# Fitting a minibinder to 2-methylisocitrate lyase

The target is 2-methylisocitrate lyase, an enzyme of the methylcitrate cycle that many microbes use to break down propionate. The site in question is a patch of loops, strands and helix ends, where nonpolar side chains lie among exposed backbone groups and charged residues.

Target sequence: MLKQPGAIVLPGVYDALTAILAERAGFEVITHTGYGVAASLLGQPDVGLVCFKEMCDRVQSIARAVRIPVLADADTGYGNAINVYRTVKEYIRAGAAGLFIEDQVWPKRCGHLAGKQVISADEMVSKIRAAIDARDEEDPDFVVGARCDAIATHGFDEALRRAKLYSEAGADFIFIEAYEDVEQMKRAVEEIDKPLIVNLIEGGKTPILTAQQAEEIGFKLIAFPLTTLWATTKAVSEALRVLREEGSTEALMDKFVTWGEFNEIIGLPRIMEMEQRYKG

The binder is a 69-residue miniprotein with three helices.

Starting sequence: SRPERIRKELKKLLRKFLKEKLKNGDFETFLEDLFELVDDFLEEIGRDVSINIKQITQQVVLRFIIEAN

The two are predicted to dock like this:
């Protein structure tokens, strides 16, 4: 278990149910991801197919389902700086506690897919400034992060240069995607004056670290964005295979939540109490 | 205004709580203690106010986490 003053571990969720499960597990902050939303909403890869409205509606569903803050993925801001200005205000109104935007060209690609491109650093700085202005106008406490995807396109030294510019532009935290080794991580922590988030993706390019190892390097936010998606996909696939092959789920009963447990998770007792209250 | 006064009071209460948790707290009970604090606050002010207590709480918590030393 991580110390609160040192670092925070946050899982990625993709809908209201996974958000509720993360809260019940004791996580103090959650994120949602374009990858998880594209997969769960469309059954498609994260390559710019999910639009602003779909992402924002998913943020709203997630934020309404839990009492813990949602740090929301806003992709590139869905256009230029003017679109970013709108995106920030709409994400605040949807109930997010913060967001981050990335410096990819739109349509974006998942950070671990080939063919990724980034916009100029100056254009990204303009987007960050628009995000900050929108935040200050709508809700000054809202958290704005900046994601840099330039390691894969331009190398670590350029990514670090961009991250410093994004920090100077006023981002509240910095998110460099796809570190190649621990030395890059240490350099980023040493040289950037803002809190850093690291993305730990099971099976991804970045070295697999424990949350404790990432905290010891100096990361403030330690994201596991795809754990819920991986777990759901594997468990559901196995359950469906058993049902298809055996015509029964009897072999899986010890691996299922019970009827009572699940209805507790989704608030049936609260609804039944409300029904009694309004009978008359 | 009453909504602005309530917003200020809630933020002050939350920041005090978070500073005390950082200093002395039992982190295993963080969410439990936070939700109790907010629920007690809501009972004191009534649930008919127009301000979004939940979102204010979430934003203060997130910002405190990213800015803590």
């Amino acid at each position: 278990m991580l110390k609160q003053p040192g670092a925070i571990v946050l899982p990625g969720v993709y809908d209201a149910l996974t958000a509720i499960l993360a809260e019940r597990a004791g996580f103090e902050v959650i994120t949602h991801t374009g990858y998880g939303v594209a997969a769960s909403l469309l059954g498609q890869p994260d390559v710019g197919l999910v639009c602003f409205k779909e992402m924002c509606d998913r943020v709203q569903s997630i934020a309404r389902a839990v009492r813990i803050p949602v740090l929301a993925d806003a992709d590139t801001g869905y256009g230029n700086a003017i679109n970013v200005y709108r995106t920030v205000k709409e994400y605040i109104r949807a109930g997010a506690a913060g967001l981050f935007i990335e410096d990819q060209v739109w349509p974006k690609r998942c950070g671990h897919l080939a063919g990724k491109q980034v916009i100029s650093a100056d254009e990204m700085v303009s987007k960050i400034r628009a995000a900050i202005d929108a935040r200050d106008e709508e809700d000054p406490d809202f958290v704005v992060g900046a994601r840099c995807d330039a390691i894969a396109t331009h190398g670590f030294d350029e990514a670090l240069r961009r991250a410093k510019l994004y920090s100077e532009a006023g981002a509240d935290f910095i998110f460099i995607e796809a570190y190649e080794d621990v030395e890059q991580m240490k350099r980023a922590v040493e040289e950037i004056d803002k809190p850093l988030i690291v993305n730990l993706i099971e099976g991804g390019k970045t070295p697999i670290l424990t949350a404790q190892q990432a905290e010891e390097i100096g990361f403030k936010l330690i994201a596991f964005p795809l754990t819920t998606l991986w777990a759901t996909t594997k468990a559901v696939s196995e359950a469906l295979r058993v049902l298809r092959e055996e015509g029964s789920t009897e072999a899986l009963m010890d691996k299922f939540v019970t009827w009572g447990e699940f209805n507790e998770i989704i608030g049936l007792p609260r609804i039944m109490e409300m029904e009694q209250r309004y009978k008359g | 205004s009453r909504p602005e006064r309530i917003r200020k009071e809630l933020k002050k209460l939350l920041r005090k709580f978070l500073k005390e948790k950082l200093k002395n707290g039992d982190f295993e009970t963080f969410l439990e203690d936070l939700f109790e604090l907010v629920d007690d606050f809501l009972e004191e002010i009534g649930r008919d106010v127009s301000i979004n207590i939940k979102q204010i709480t979430q934003q203060v918590v997130l910002r405190f986490i990213i800015e803590a030393n």

Every structure and binding outcome here is a computer prediction, not a measurement. Each step makes a few mutations in the binder and compares the result with the parent sequence, meaning the best design so far. Residues belong to the binder unless they are described as the target's.

## Helix 3 and the target's nonpolar patch

Step 1 combines Phe27Tyr, Asp39Pro and Arg63Ile, and predicted binding goes down sharply. In the parent sequence, Arg63 on helix 3 forms a salt bridge with target Asp172 and hydrogen bonds to the backbone of target Asp141 and Phe142. An isoleucine side chain can do neither. Asp39 on helix 2 pairs with target Arg67, and proline both removes that charge and tends to disrupt helices. Loop residue Phe27, which rests on target Gln4, gains a hydroxyl. The variant has no reliable bound structure, so the blame cannot be divided.

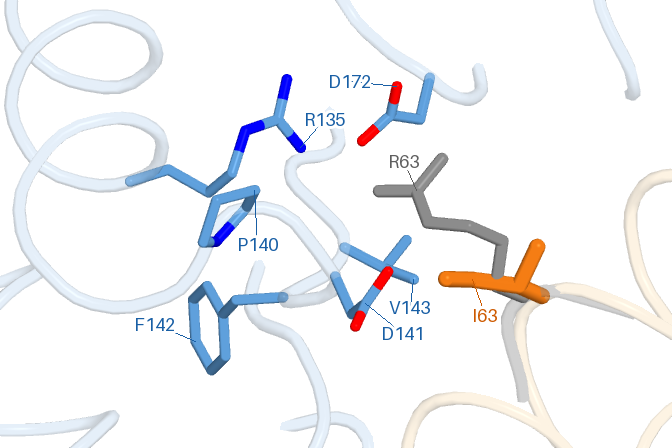
Arg63Ile, with the old side chain in gray, the new one in orange, and target residues including Arg135, Asp141 and Asp172 in blue. Only one of the repeated predictions is pictured each time, with dashes for its possible hydrogen bonds; the description keeps to bonds found in a majority of the models.

Step 2 brings Glu28Ser and Ile66Arg, and my read of the prediction is a probable large loss in affinity. Glu28 sits in a loop against target Met1, while Ile66 on helix 3 lies on target Val143 and Leu221. No convincing complex emerges after the change. A likely problem is that arginine brings a charge onto two nonpolar side chains, although the serine could contribute.

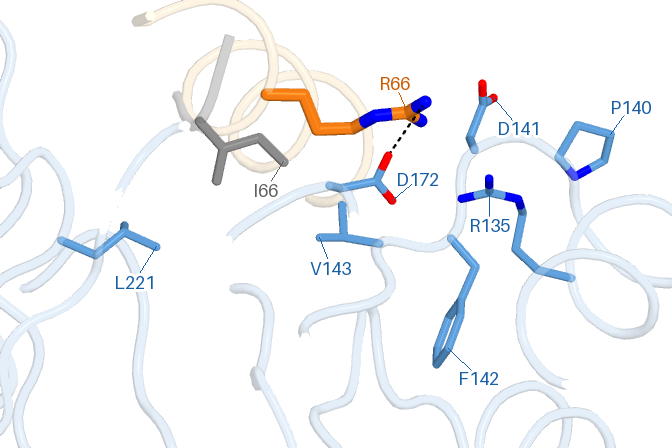
Ile66Arg, shown with target Val143, Asp172, Leu221 and their neighbors.

Step 3 pairs Leu62Ala with Ile66Met, and the computed match with the target is strongly unfavorable. Leu62 on helix 3 nestles among target Val29, Pro69, Ala97 and Val143. Alanine would leave much of that space empty, while methionine at 66 replaces a branched side chain with a more flexible one. Poorer packing is a reasonable inference, but the variant cannot be placed on the target with any certainty.

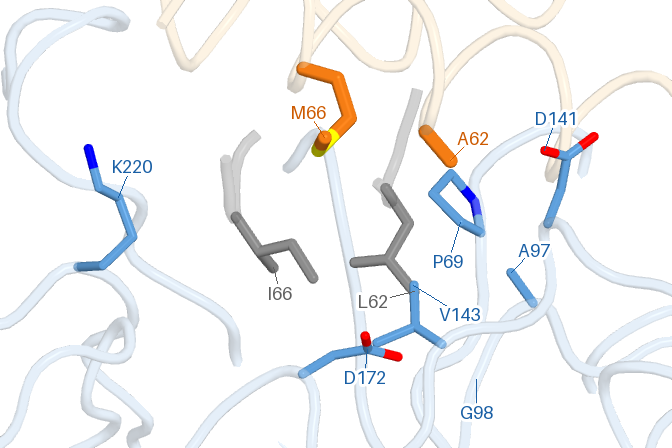
Leu62Ala and Ile66Met laid onto the parent's pose, near target Pro69, Ala97 and Val143.

Step 4 makes Lys11Arg, Gln59Ile and Leu62Tyr, and the variant's modelled grip loosens greatly. Lys11 on helix 1 forms a salt bridge with target Asp141, and arginine keeps the necessary charge. Gln59 on helix 3 touches target Ala97 and Asp141 and hydrogen bonds to target Asp139, a bond isoleucine cannot make. Tyrosine at 62 asks a leucine-sized space to accept a ring and a hydroxyl. That may be too much, though there is no dependable structure to check.

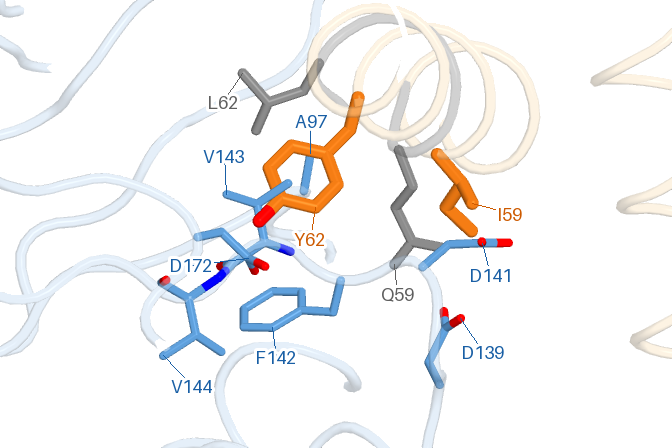
Leu62Tyr and Gln59Ile overlaid on the parent's pose, with target Ala97, Asp139, Asp141 and Val143.

## Around the target's Arg67 and Gly95 loops

Step 5, Phe35Leu with Asp40Lys, gives a binder predicted to be worse. Both positions are on helix 2. Leucine still leans on target Arg67, as the phenylalanine does, and position 40 makes no steady contact with either side chain. The losses appear nearby: Leu31 leaves target Gly26 and Glu28, and the binder's own Glu28 leaves target Met1. The smaller side chain or the reversed charge may shift how this helix sits.

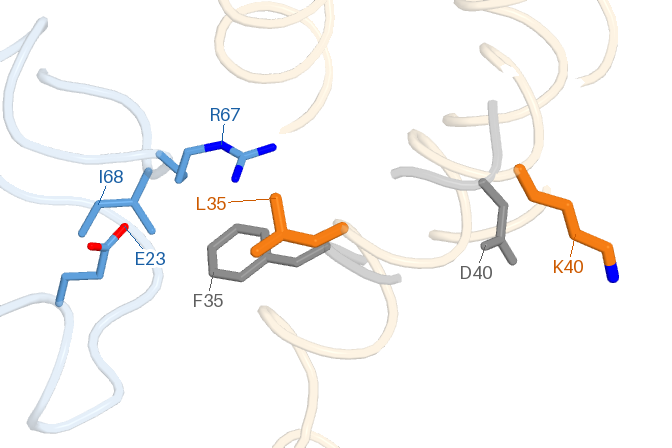
Phe35Leu and Asp40Lys, with target Glu23, Arg67 and Ile68.

With Phe35Leu, Glu43Asp and Gln55Phe in step 6, the binder is expected to hold the target far less firmly. Gln55 on helix 3 lies against target Gly95 and hydrogen bonds to the backbone of target Ile92 and Ala96. Phenylalanine offers that backbone bulk and no polar partner. Position 35 again gives up its ring beside target Arg67, while Glu43 on helix 2 has no lasting contact to lose. The variant finds no clear binding position, and crowding at 55 is one plausible cause.

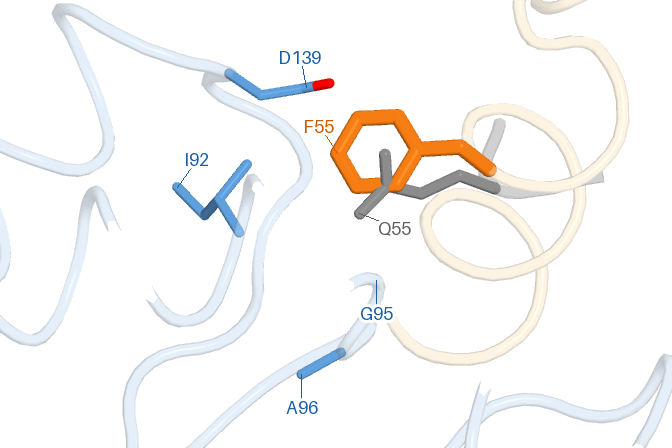
Gln55Phe beside target Ile92, Gly95, Ala96 and Asp139.

Step 7 introduces Val38Tyr and Gln58Glu, and computed binding goes down. Gln58 on helix 3 hydrogen bonds to the backbone of target Arg67 and Ile68. Glutamate stays against that loop but loses the bonds, as expected for a side chain with no hydrogen to donate. On helix 2, Tyr38 makes real contact with target Arg67, which valine only grazes. Elsewhere, Phe27 and Glu28 lose target Gln4 and Met1, and Lys54 loses its bond to the backbone of target Arg64.

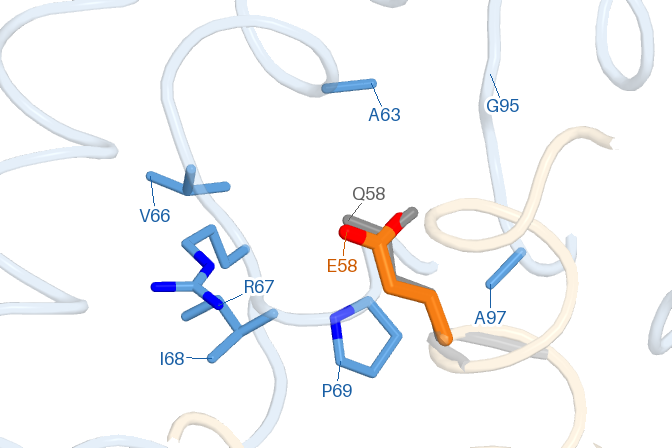
Gln58Glu next to the target loop containing Arg67, Ile68 and Pro69.

Step 8 tries Gln55Asn and Gln58Ala, which I read as a probable gain in predicted affinity. Both side chains get shorter and give up their hydrogen bonds to the target backbone, leaving Asn55 on target Gly95 and Ala58 on target Pro69. Meanwhile, Leu62 reaches target Leu71 and Lys11 adds a salt bridge to target Asp139. Gln59 trades its hydrogen bond to that aspartate for packing, and Glu28 loses target Met1.

Smaller residues may let helix 3 settle more snugly, which can be worth more than hydrogen bonds that must compete with water. Both mutations enter the parent sequence.

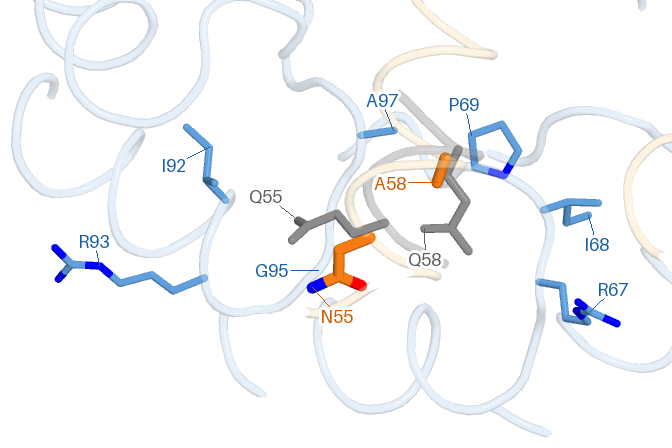
Gln55Asn and Gln58Ala, with target residues including Arg67, Pro69, Ile92 and Gly95.

## Helix 3 and the target's Asp139 to Val143 stretch

Step 9 combines Leu62Arg and Ile65Trp, a pairing modelled as highly unfavorable for binding. Leu62 now contacts target Leu71 along with its other nonpolar neighbors, so arginine would have to bury a charge there. Further along helix 3, Ile65 touches target Ile8 and bonds through its backbone to target Lys220, and tryptophan would need much more room. Either change could explain why no credible complex forms.

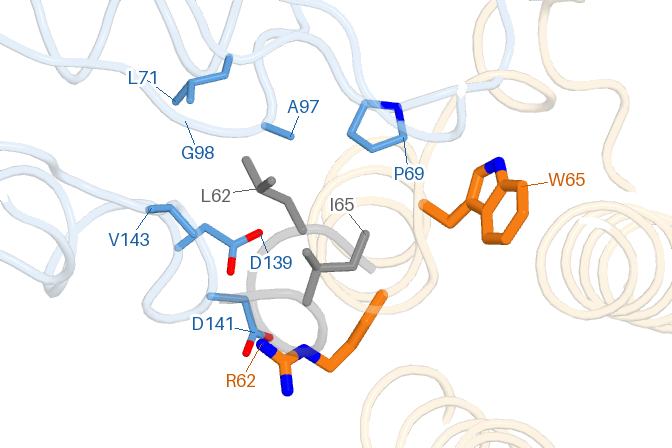
Leu62Arg and Ile65Trp placed on the parent's pose, with target Pro69, Leu71, Ala97 and Val143.

In step 10, with Leu62Asp and Arg63Glu, the predicted grip on the target loosens drastically. Aspartate puts a charge where leucine fills the nonpolar patch. Glutamate would face target Asp172 with a like charge, and it cannot replace arginine's hydrogen bonds to the backbone of target Pro140, Asp141 and Phe142. The bound arrangement is uncertain, but two new acids beside an already acidic loop look like a poor fit.

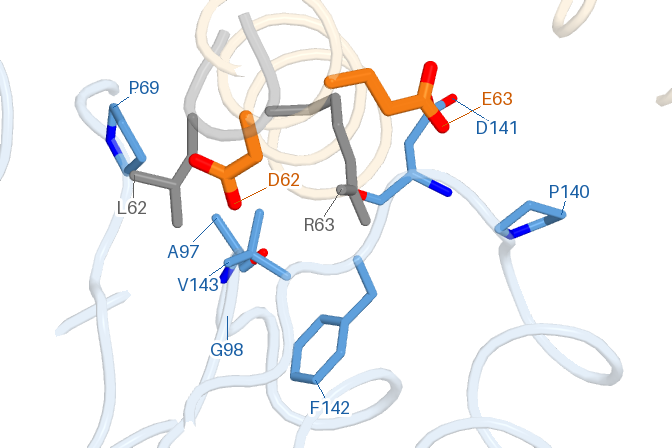
Leu62Asp and Arg63Glu laid onto the parent's pose, near target Pro69, Ala97, Asp141 and Val143.

Step 11, Ser50Gly with Gln59Ile, yields a better binder in the prediction. Ile59 touches the same target residues as the glutamine it replaces: Ala97, Asp139, Asp141 and Phe142. Position 50, in a loop, has no steady contact before or after, so the contacts alone do not explain the gain. Since Gln59 has already lost its hydrogen bond, a nonpolar side chain may be cheaper to bury, or glycine may ease the turn into helix 3. Both mutations are carried forward. Gln59Ile is also part of step 4, a reminder that a group's result says little about each member.

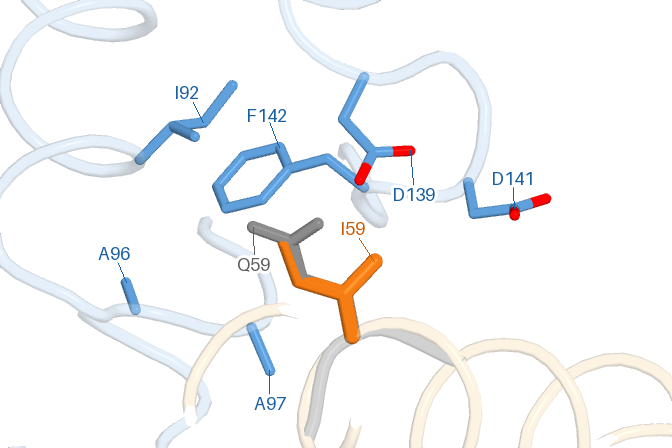
Gln59Ile among target Ala97, Asp139, Asp141 and Phe142.

## The charged rim and the face of helix 3

With Asp39Asn and Asn55Phe in step 12, the modelled binder holds the target much less firmly. Asparagine at 39 removes the charge that pairs with target Arg67, and phenylalanine again puts a large ring where a smaller side chain meets target Gly95. As in step 6, no well-defined complex results. That casts suspicion on Phe55, though it has company both times.

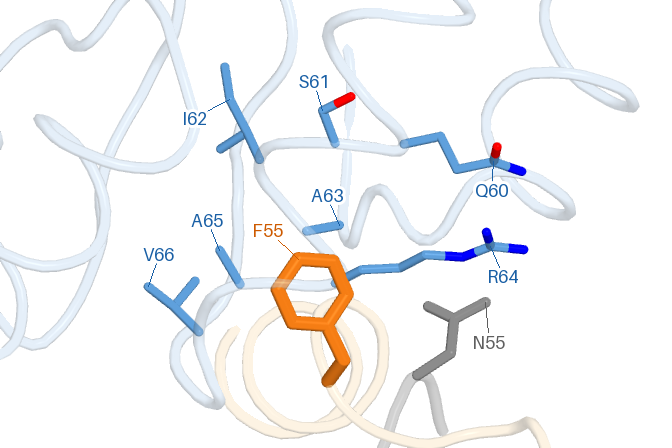
Asn55Phe overlaid on the parent's pose, with the target segment from Gln60 to Val66.

Step 13 makes Lys11His and Ala58Glu, and predicted binding falls steeply. Lys11 forms salt bridges with target Asp139 and Asp141, whereas the shorter, mostly neutral histidine keeps only a hydrogen bond to the latter. Arg15 loses its bridge to target Asp141 as well. Glu58 spreads beyond target Pro69 onto Arg67 and Ile68 of the same loop, and Asn55 gains bonds to the backbone of target Gly95 and Ala96, but Lys54 loses its bond to target Arg64. The new contacts apparently cannot offset weaker charge pairing, an acid against the loop, or both.

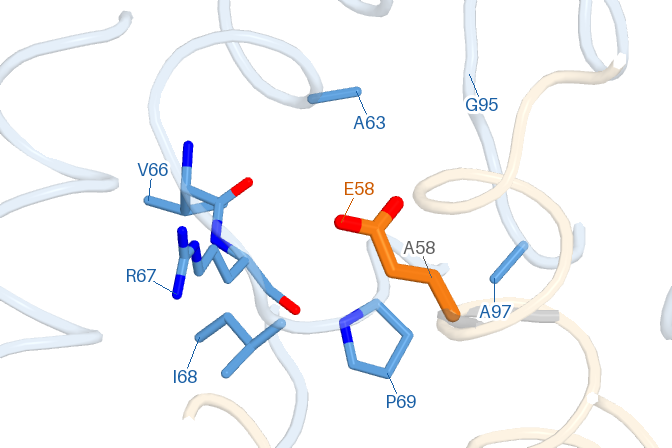
Ala58Glu beside target Arg67, Ile68 and Pro69.

Step 14 brings Asn55Asp, Leu62Phe and Asn69Phe, and my read is a probable major loss in computed affinity. Aspartate adds a charge next to target Gly95, and the terminal Asn69, which only brushes target Pro5, becomes a large nonpolar residue. Phenylalanine at 62 stays hydrophobic, but its flat ring may not fit where leucine does, between target Pro69, Ala97 and Val143. Without a trustworthy structure for the variant, that remains a guess.

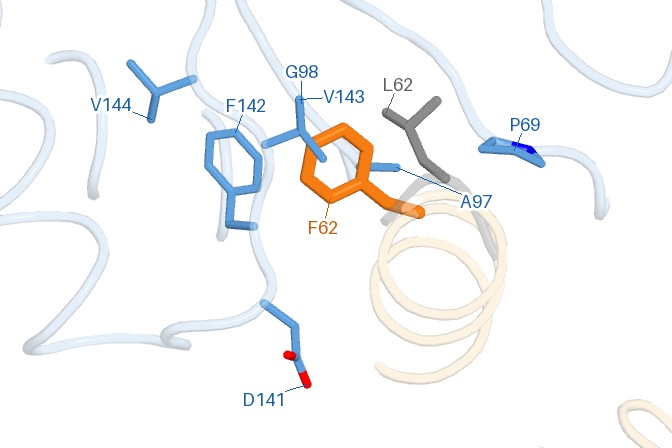
Leu62Phe placed on the parent's pose, with target Pro69, Ala97, Val143 and nearby residues.

## The edge near the target's N-terminus

Step 15 groups Phe27Leu, Phe35Gln and Asn69Ile, and the predicted effect on binding is very unfavorable. In the parent sequence, Phe27 lies along target Leu2, Lys3, Gln4 and Pro5, and Phe35 covers target Arg67. Leucine and glutamine remove both broad aromatic surfaces, which plausibly matters more than the change to Asn69 and its glancing contact with target Pro5. Where this variant would sit is unresolved.

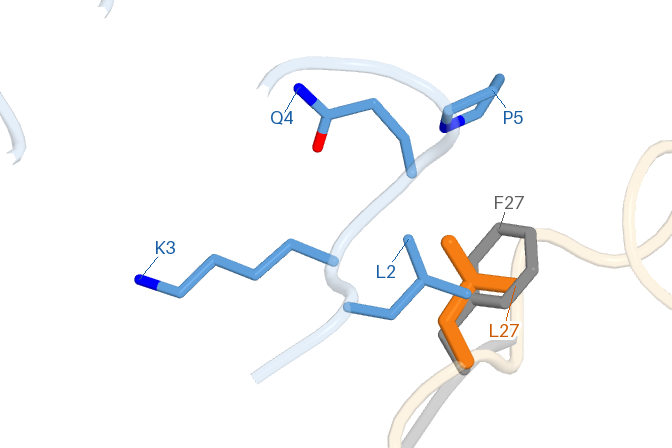
Phe27Leu laid onto the parent's pose, alongside target Leu2, Lys3, Gln4 and Pro5.

In step 16, Gly25Ser and Ile59Met give a variant whose expected grip is far looser. Gly25 is a loop residue that just skims target Lys3, and it may allow a backbone shape that serine resists. Methionine is longer and more flexible than Ile59, so it may sit less well against target Ala97 and Phe142. No reliable complex is found, and the parent's contacts do not explain so large an effect from such mild changes.

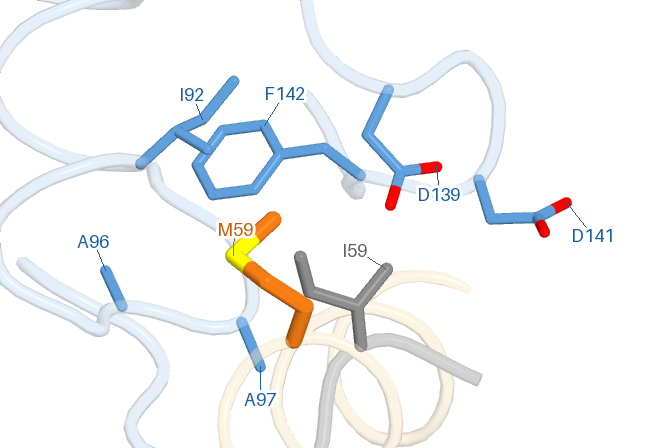
Ile59Met overlaid on the parent's pose, with target Ala97, Asp139, Asp141 and Phe142.

Step 17, with Leu13Lys, Leu22Lys and Ile45Val, produces a binder predicted to be better. Leu22 on helix 1 rests on target Pro5, and lysine gives up that contact. Position 13 on helix 1 and position 45 on helix 2 have no steady target contact in either design. The contacts therefore do not account for the gain. The lysines might suit the binder's exposed surface or add a distant attraction to the target's acidic loop, but that is speculation. All three mutations are kept.

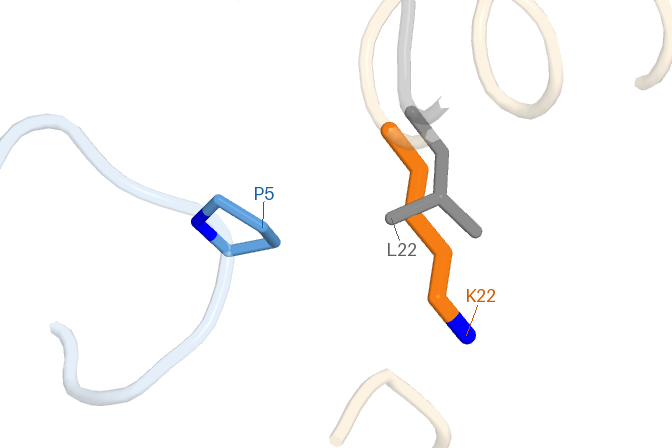
Leu22Lys with target Pro5.

## The whole interface

The design from step 17 is the best overall, and its predicted binding is far better than that of the starting sequence, with a confidently modelled interface. It carries Leu13Lys, Leu22Lys, Ile45Val, Ser50Gly, Gln55Asn, Gln58Ala and Gln59Ile.

Final sequence: SRPERIRKELKKKLRKFLKEKKKNGDFETFLEDLFELVDDFLEEVGRDVGINIKNITAIVVLRFIIEAN

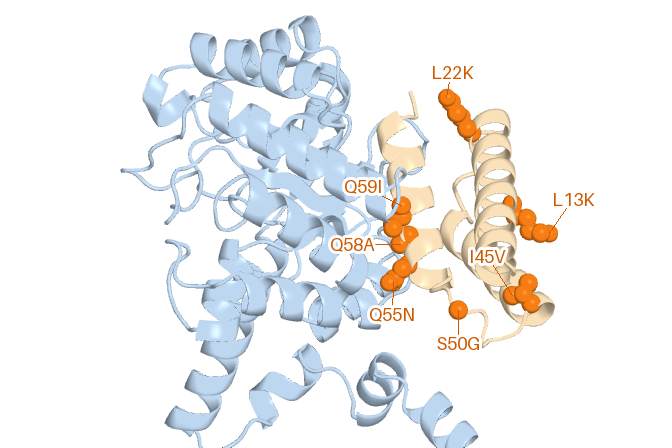
The final complex, with the target in pale blue, the binder in pale orange, and side chains that differ from the start as orange spheres.

## What this target wants from a binder

Every step changes several residues, so preferences at single positions are inferences. The predictions favor a compact, largely nonpolar face on helix 3. Leu62 sits at its center, against target Val29, Pro69, Leu71, Ala97 and Val143. Around it, Ile59 meets target Ala97 and Phe142, Ile65 meets target Ile8, and Ile66 meets target Val143, Phe173 and Leu221. Where the helix passes target Gly95 and Pro69, the short pair Asn55 and Ala58 is preferred over two glutamines.

Around that core, the favored designs keep complementary charges. Arg7, Lys11 and Arg15 face the target's Asp139 and Asp141 loop, Arg63 pairs with target Asp172, and Asp39 pairs with target Arg67. Lys54 bonds to the backbone of target Ala63, Arg64 and Val66. Along the edge, aromatic Phe27 and Phe35 cover the target's N-terminal stretch and its Arg67, with Leu31 packed between them.

The predictions argue most consistently against replacing Leu62, since every variant with a smaller, aromatic or charged residue there fares far worse. They also disfavor variants with phenylalanine at 55, glutamate at 58, a replacement for Phe27, Phe35 or Ile66, or a lost salt bridge at 11, 39 or 63. Overall, they favor a close fit of modest side chains surrounded by matching charges, even when that costs a few hydrogen bonds.